Client: The target is an SCP domain-containing protein from Streptomyces.

Target sequence: MTADSKLAQLAEDFSEDMSLRQFFDHINPDGDSPWERAESAGILDLGGENIARGQSDAQSVMDSWMNSSGHRANILNCSFKRLGVGAHFGDGGPWWTQDFGY

Starting nanobody, numbered sequentially along the chain: EVQLVESGGGLVQPGGSLRLSCAASGRGYRINYMAWYRQAPGKGRELVAGITRRGRTEYADSVKGRFTISRDNAKNTLYLQMNSLRPEDTAVYYCVARAYSLDDDRSPSTATIEYWGQGTLVTVSS

Predicted structure:
């Protein structure tokens, strides 16, 4: 998988939104899915998303994701070719988002 | 699970037109993106055109201005209007859908599954 700066920005923006509006869900308070958020950012090939809250660093969050079958399935999905990771350190956080593209 | 059935392929002369159709069916899934891919003999699969549920489209440079993708949301049917066909458009054309399960909204992970049709052959030959 190749790091992608557009996916990283998408992930960072979503982590910030979860912090600013205090929600933890793939669907934001406006009803937008990850694919709708990606589309608004000009990304039509989003394939998956992992979120997490509370882990203090990237290694901790990766360990947690790898110990969860749904999160691990996204990380190990060979159809995903690109990824971006973002974090936001605010109230109730840190907030983490990992977005995958085809 | 989603099932895709393509139709409309065939033999056509250069400069001709064809319209491909793809009927999508399945329960418990939402299709957020559909596309046409093609594979010419000895080559890899390439994106031809894609369309989101909200109607945003993308096209390969090689087909812009000649091909039009469209989607009938009520019938879950994808179309590709192919005009001004060239011999290099000869390929097997695949309908592709990316869909996510409506039952999986409780997980802090989500993903689409990519479904492929069996393909329909388009041959452009003089």

Consultant: However plausible they look, the structures and binding effects described here are computed, not measured.

Client: Binder Glu114, in CDR3, rests against target Tyr102. Does the Glu114→Tyr variant retain less affinity than the starting design, our baseline?

Consultant: Yes, it is predicted to retain far less. No reliable binding pose emerges, so the cause is unclear, but an aromatic neighbour on the target is evidently no guarantee that a ring will suit.

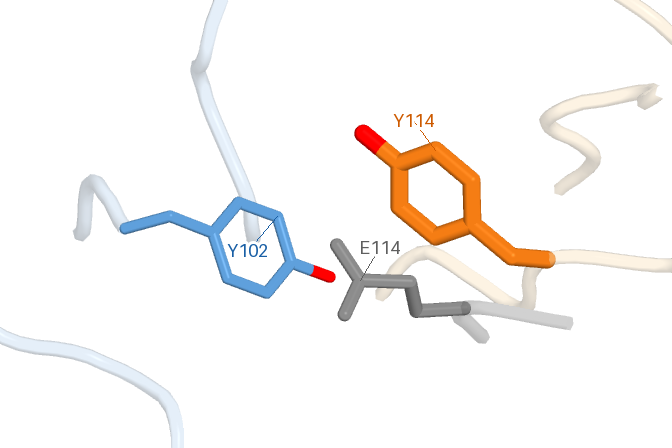
Glu114→Tyr near target Tyr102, with the old side chain gray, the new one orange and target residues blue. These views use one predicted model apiece and draw its polar contacts as dashes; the text counts only contacts that most of the models share.

Client: Arg98 in CDR3 also leans on target Tyr102. Would Arg98→Val hurt how this binder sticks?

Consultant: Yes, it's predicted to hurt, and the binder's placement becomes uncertain. A short, branched valine may be unable to reach the tyrosine as arginine does.

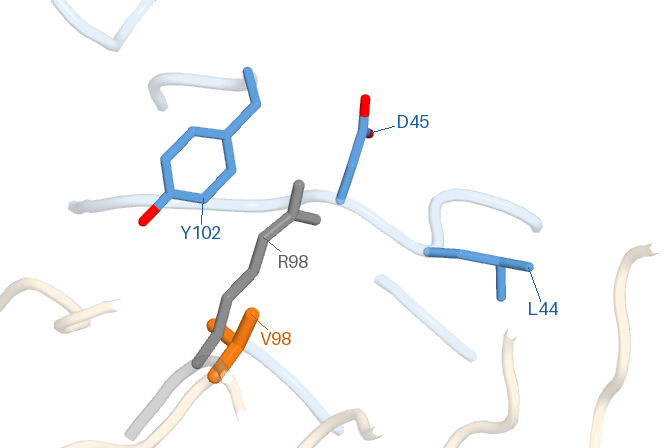
Arg98→Val, with target Leu44, Asp45 and Tyr102.

Client: Thr112 in CDR3 touches target Trp35 and hydrogen-bonds to Tyr102, while its side chain and backbone both bond to the backbone of target Gly47. Is Thr112→Trp a stronger binder than the baseline?

Consultant: No, weaker by prediction, with no dependable pose. Tryptophan lacks threonine's hydroxyl and is probably too bulky where the two backbones run so close.

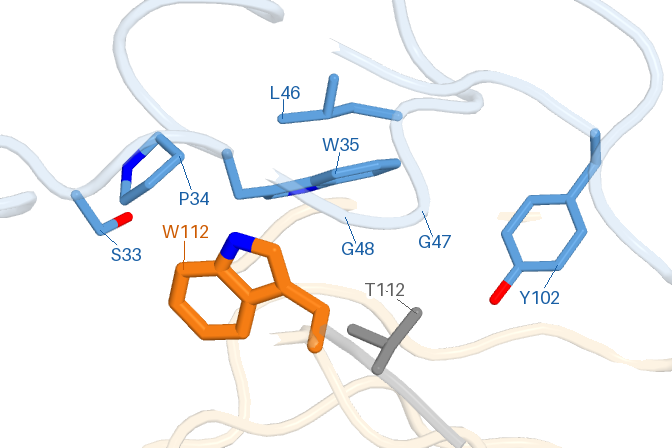
Thr112→Trp among target Trp35, Gly47 and Tyr102.

Client: Does Arg98→Met, at the arginine lying against target Tyr102, retain less affinity than the baseline?

Consultant: Yes, far less is expected, and the complex cannot be modelled with confidence. Methionine is long and flexible, which suggests that reach alone is insufficient and arginine's charged end matters.

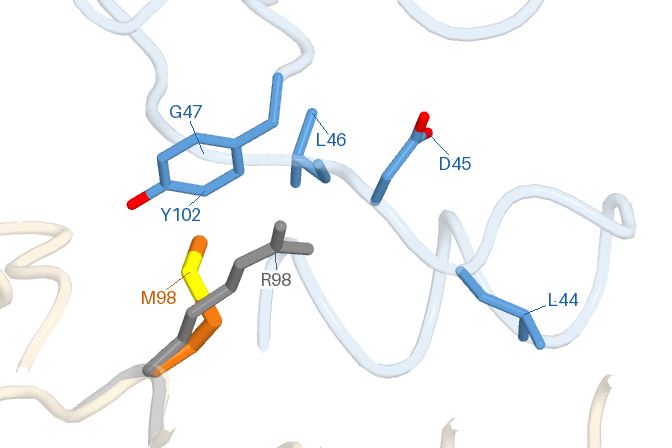
Arg98→Met laid onto the baseline pose, near target Asp45 and Tyr102.

Client: Asn32 in CDR1 sits against target Trp35. Would Asn32→Gly hurt binding?

Consultant: Yes, it's predicted to hurt, leaving no trustworthy pose. Glycine offers the tryptophan no side chain and may also loosen the loop.

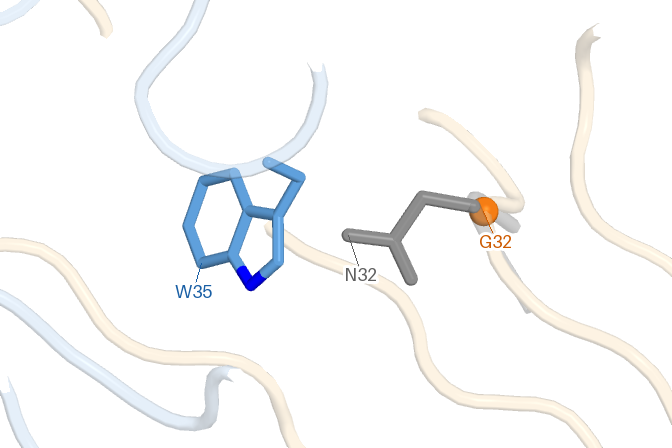
Asn32→Gly beside target Trp35.

Client: Glu114→Trp replaces the glutamate touching target Tyr102. Is that a stronger binder than the baseline?

Consultant: No, it is computed to be weaker, and its pose is uncertain. Both tyrosine and tryptophan fare poorly here, perhaps through added bulk or the lost negative charge.

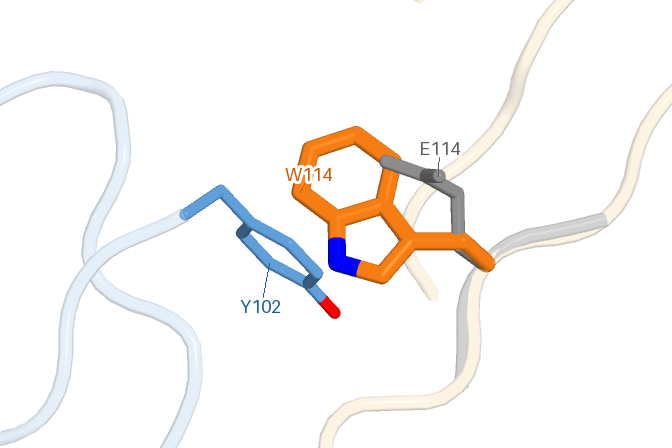
Glu114→Trp overlaid on the baseline pose, with target Tyr102.

Client: Arg98→Leu changes the other binder residue resting on target Tyr102. Does it retain less affinity?

Consultant: Yes, the prediction is less, with no settled pose to inspect. Leucine's hydrophobic surface seems a poor substitute for arginine, so the starting design remains the baseline.

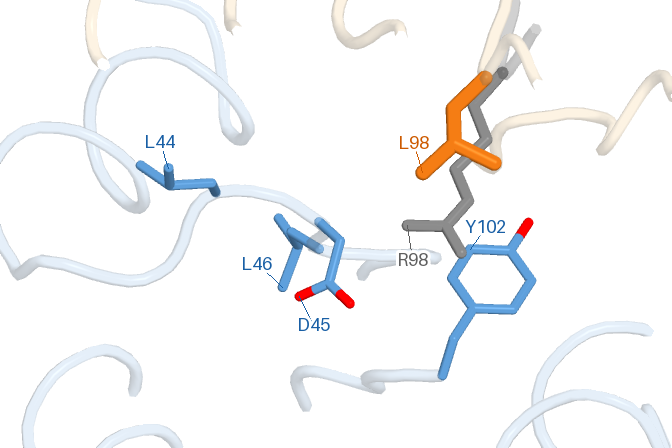
Arg98→Leu, with target Leu44, Asp45, Leu46 and Tyr102.

Client: Thr110 in CDR3 nestles against target His26 and Trp35, and its backbone hydrogen-bonds to target Glu49 and Asn74. Would Thr110→Ile hurt how the binder sticks?

Consultant: No, it's actually predicted to help. Isoleucine keeps the same contacts, backbone bonds included. It branches like threonine but has hydrocarbon in place of the hydroxyl, which probably suits the neighbouring rings better. Ile110 joins the baseline.

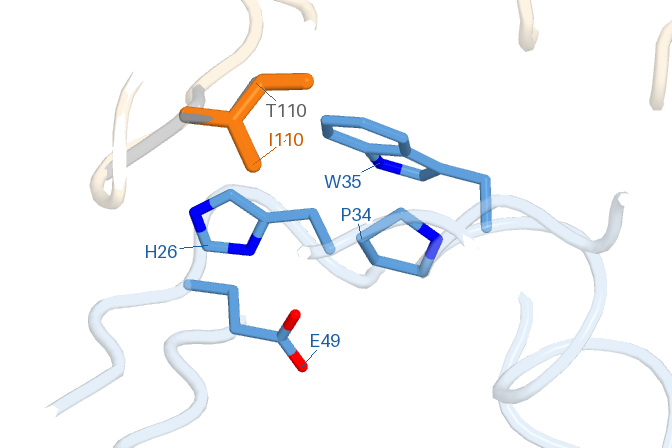
Thr110→Ile among target His26, Pro34, Trp35 and Glu49.

Client: With Ile110 in place, binder Arg98 still meets target Tyr102. Is Arg98→Asn a stronger binder than this baseline?

Consultant: No, it is predicted to be far weaker and has no convincing pose. Asparagine is polar but short and neutral, so polarity alone apparently cannot do arginine's job.

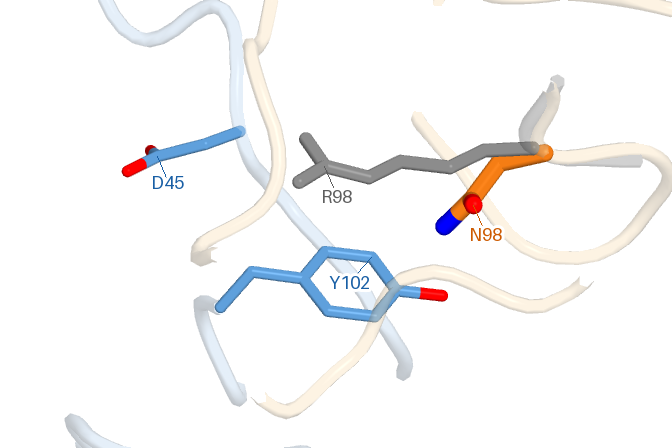
Arg98→Asn placed on the baseline pose, near target Asp45 and Tyr102.

Client: Ala111 in CDR3 only grazes target Trp35, Gly47, Gly48, Asn74 and Phe80. Does Ala111→Thr retain less affinity?

Consultant: Yes, it is expected to retain less. Threonine gains a hydrogen bond to target Asn74, but binder Thr112 loses its backbone bond to target Tyr102, and binder Arg53 its salt bridge to target Glu36. The larger side chain may nudge the loop out of place, costing more than the new bond provides.

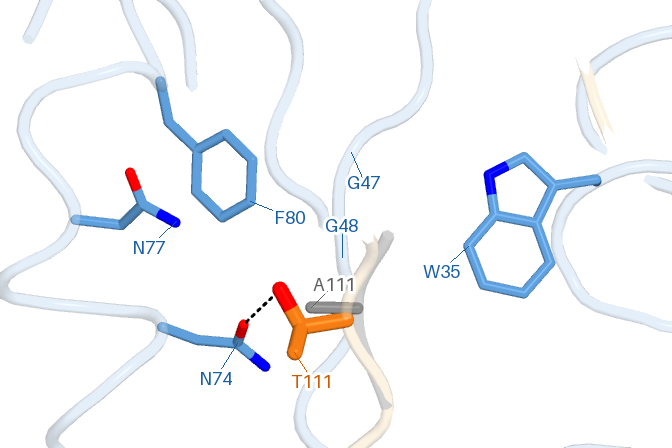
Ala111→Thr, with target Trp35, Asn74, Asn77 and Phe80.

Client: Asp105 in CDR3 just brushes target Asp25. Would Asp105→Arg hurt binding?

Consultant: No, the prediction is that it helps. Arginine makes only light contact with target Asp25, His26 and Ile27, and the salt bridge from binder Arg53 to target Glu36 disappears, so the contacts explain little. Reversing the charge near Asp25 plausibly turns repulsion into attraction. The baseline now carries Arg105 and Ile110.

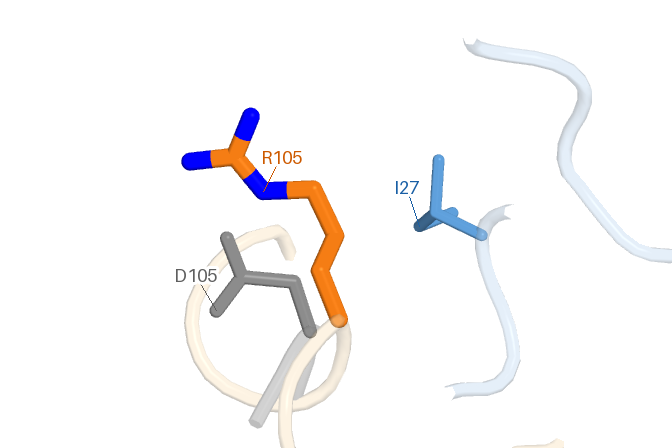
Asp105→Arg beside target Ile27.

Client: On that background, does Arg98→Asn, replacing the arginine against target Tyr102, give a stronger binder?

Consultant: No, again far weaker by prediction, and still without a reliable pose. The arginine added at binder position 105 does not appear to compensate for losing this one.

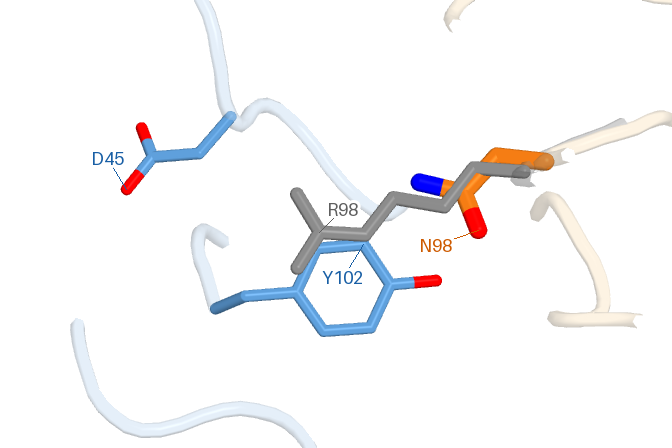
Arg98→Asn, with target Asp45 and Tyr102.

Client: Binder Thr112 touches target Trp35 and now uses both backbone and side chain to bond with target Gly47 and Tyr102. Does Thr112→Ala retain less affinity than the baseline?

Consultant: Yes, its computed affinity is far lower. Alanine keeps the Trp35 contact and the backbone pairing with Gly47, and binder Ile110 gains packing against target Glu49. However, the side-chain bond to Gly47 and the bonds to Tyr102 vanish, which points to the hydroxyl as an anchor.

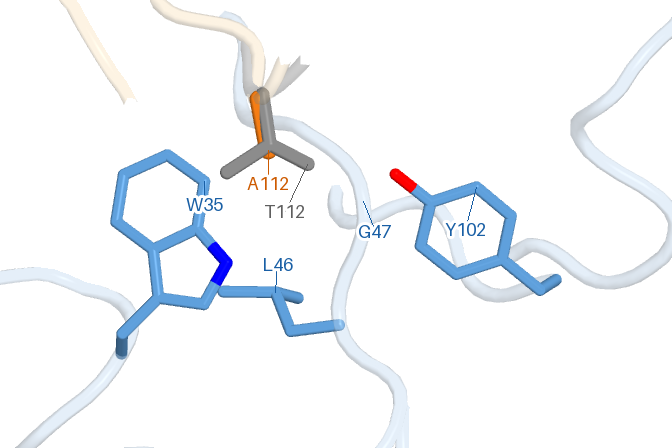
Thr112→Ala among target Trp35, Leu46, Gly47 and Tyr102.

Client: Binder Ile110 lies against target His26 and Trp35, with backbone bonds to Glu49 and Asn74. Would Ile110→Phe hurt?

Consultant: Yes, it's predicted to hurt. Phenylalanine keeps those bonds, adds one to target His26 and presses against His26, Pro34, Gly48 and Glu49, but leaves Trp35. Elsewhere, binder Thr52 and Ser109 gain contacts, while binder Arg54, Arg56 and Tyr100 lose their packing with target Glu36, Glu39 and Trp35, respectively. The ring seems to fit only by shifting the wider interface.

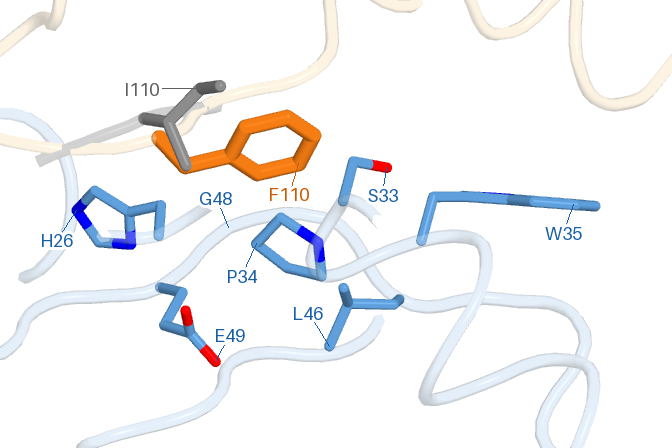
Ile110→Phe, with target His26, Pro34, Trp35, Gly48 and Glu49.

Client: Asn32→Pro alters the CDR1 residue touching target Trp35. Is that a stronger binder than the baseline?

Consultant: Yes, it is modelled as stronger. Proline meets the same tryptophan, and its ring may offer a better nonpolar surface while stiffening the loop. That reading also fits the poorer result with flexible glycine. Pro32 is carried forward with Arg105 and Ile110.

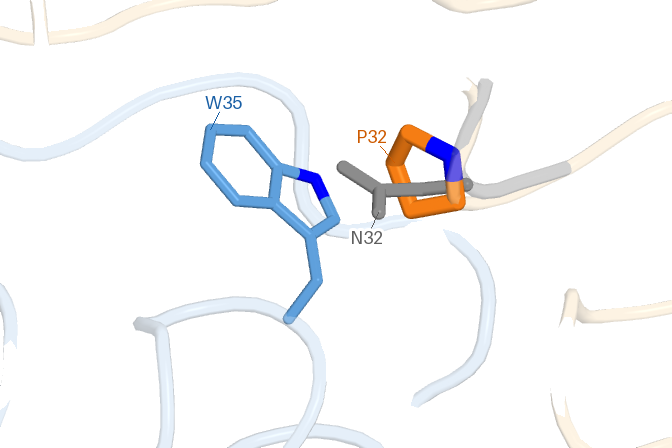
Asn32→Pro beside target Trp35.

Client: Binder Arg98 still rests on target Tyr102. Does Arg98→Leu retain less affinity than the updated baseline?

Consultant: Yes, far less is predicted. This time the pose is interpretable: leucine touches target Asp45 and Tyr102, and binder Tyr33 and Thr52 gain contact with target Leu44. Extra packing does not rescue it, possibly because the acidic Asp45 favors a positive neighbour. Every replacement tried here removes that charge.

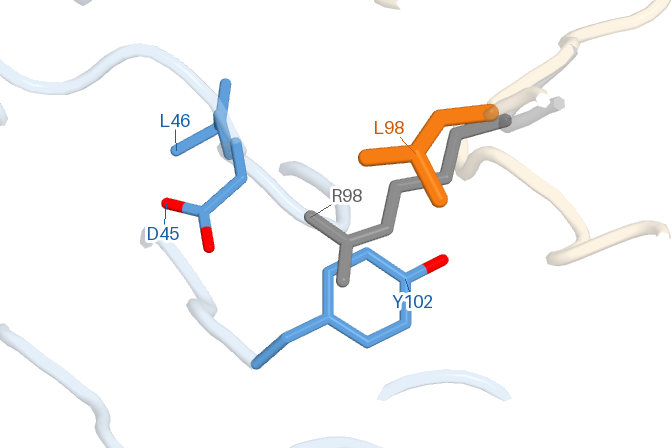
Arg98→Leu near target Asp45, Leu46 and Tyr102.

Client: Would Thr112→Pro hurt, at the threonine that touches target Trp35 and bonds to Gly47 and Tyr102?

Consultant: Yes, it's predicted to hurt badly, and no credible pose remains. Proline has neither a hydroxyl nor a backbone NH, so it probably cannot sustain those hydrogen bonds.

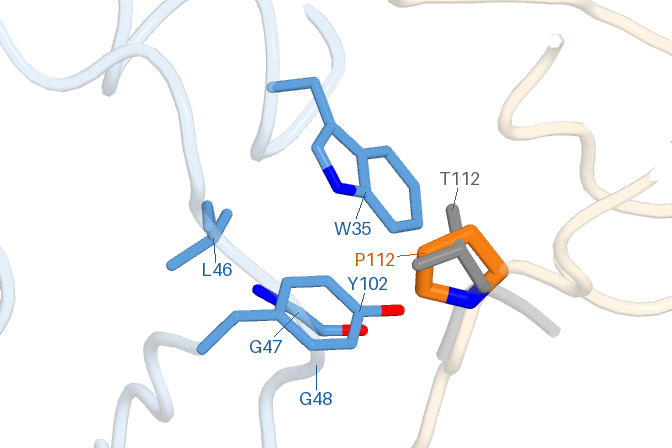
Thr112→Pro, with target Trp35, Gly47, Gly48 and Tyr102.

Client: Thr112→Ile changes that same partner of target Trp35, Gly47 and Tyr102. Is it a stronger binder than the baseline?

Consultant: No, it is predicted to be weaker. The binder adopts a different pose, with Ile112 against target His26, Pro34 and Trp35 and its backbone bonded to Glu49 and Asn74, much as Ile110 is in the baseline. Without the hydroxyl, the loop apparently slips out of register.

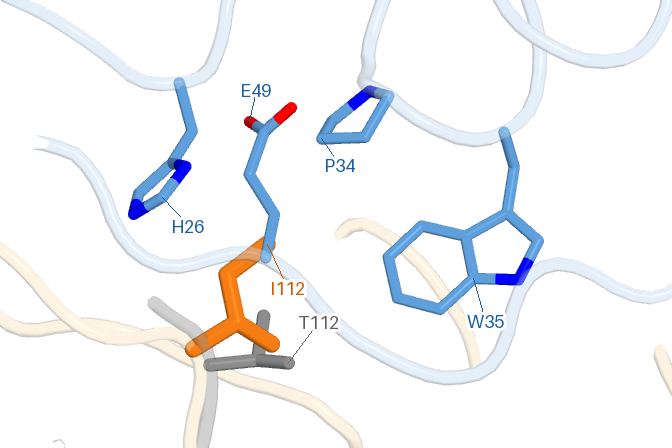
Thr112→Ile, with the baseline binder laid onto the new pose near target His26, Pro34, Trp35 and Glu49.

Client: Which design ranks best overall?

Consultant: Asn32→Pro/Asp105→Arg/Thr110→Ile, which is predicted to bind far better than the start and has a confidently modelled interface.

Its sequence is: EVQLVESGGGLVQPGGSLRLSCAASGRGYRIPYMAWYRQAPGKGRELVAGITRRGRTEYADSVKGRFTISRDNAKNTLYLQMNSLRPEDTAVYYCVARAYSLDDRRSPSIATIEYWGQGTLVTVSS

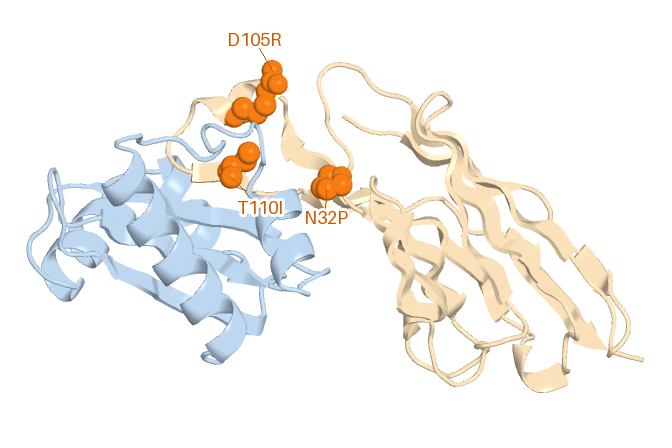
The whole complex, with the target pale blue, the binder pale orange and the Asn32→Pro/Asp105→Arg/Thr110→Ile side chains as orange spheres.

Client: What does this target want from a binder?

Consultant: The predictions favor an interface built on CDR3 residues 108 to 112, whose backbone pairs with target Ile51, Glu49 and Gly47. Within that stretch, they favor a medium-sized hydrophobic isoleucine at 110 against target His26 and Trp35, a small alanine at 111, and threonine at 112, whose hydroxyl bonds to target Gly47 and Tyr102.

Around that core, they favor arginine at binder position 98 against target Tyr102, proline at 32 against target Trp35, and arginine at 105, which lies near target Asp25 and rests on Ile27 in the best design. Binder Tyr100 also covers target Trp35, and CDR2 meets target Glu36, Glu39 and Leu44, though no replacement tests those binder positions.

They argue against neutral replacements for binder Arg98, losing the hydroxyl at 112, glycine at 32, aromatic rings at 110 or 114, and extra bulk at 111. A new local contact is expected to be a poor trade when it disturbs the hydrogen bonds and packing already in place.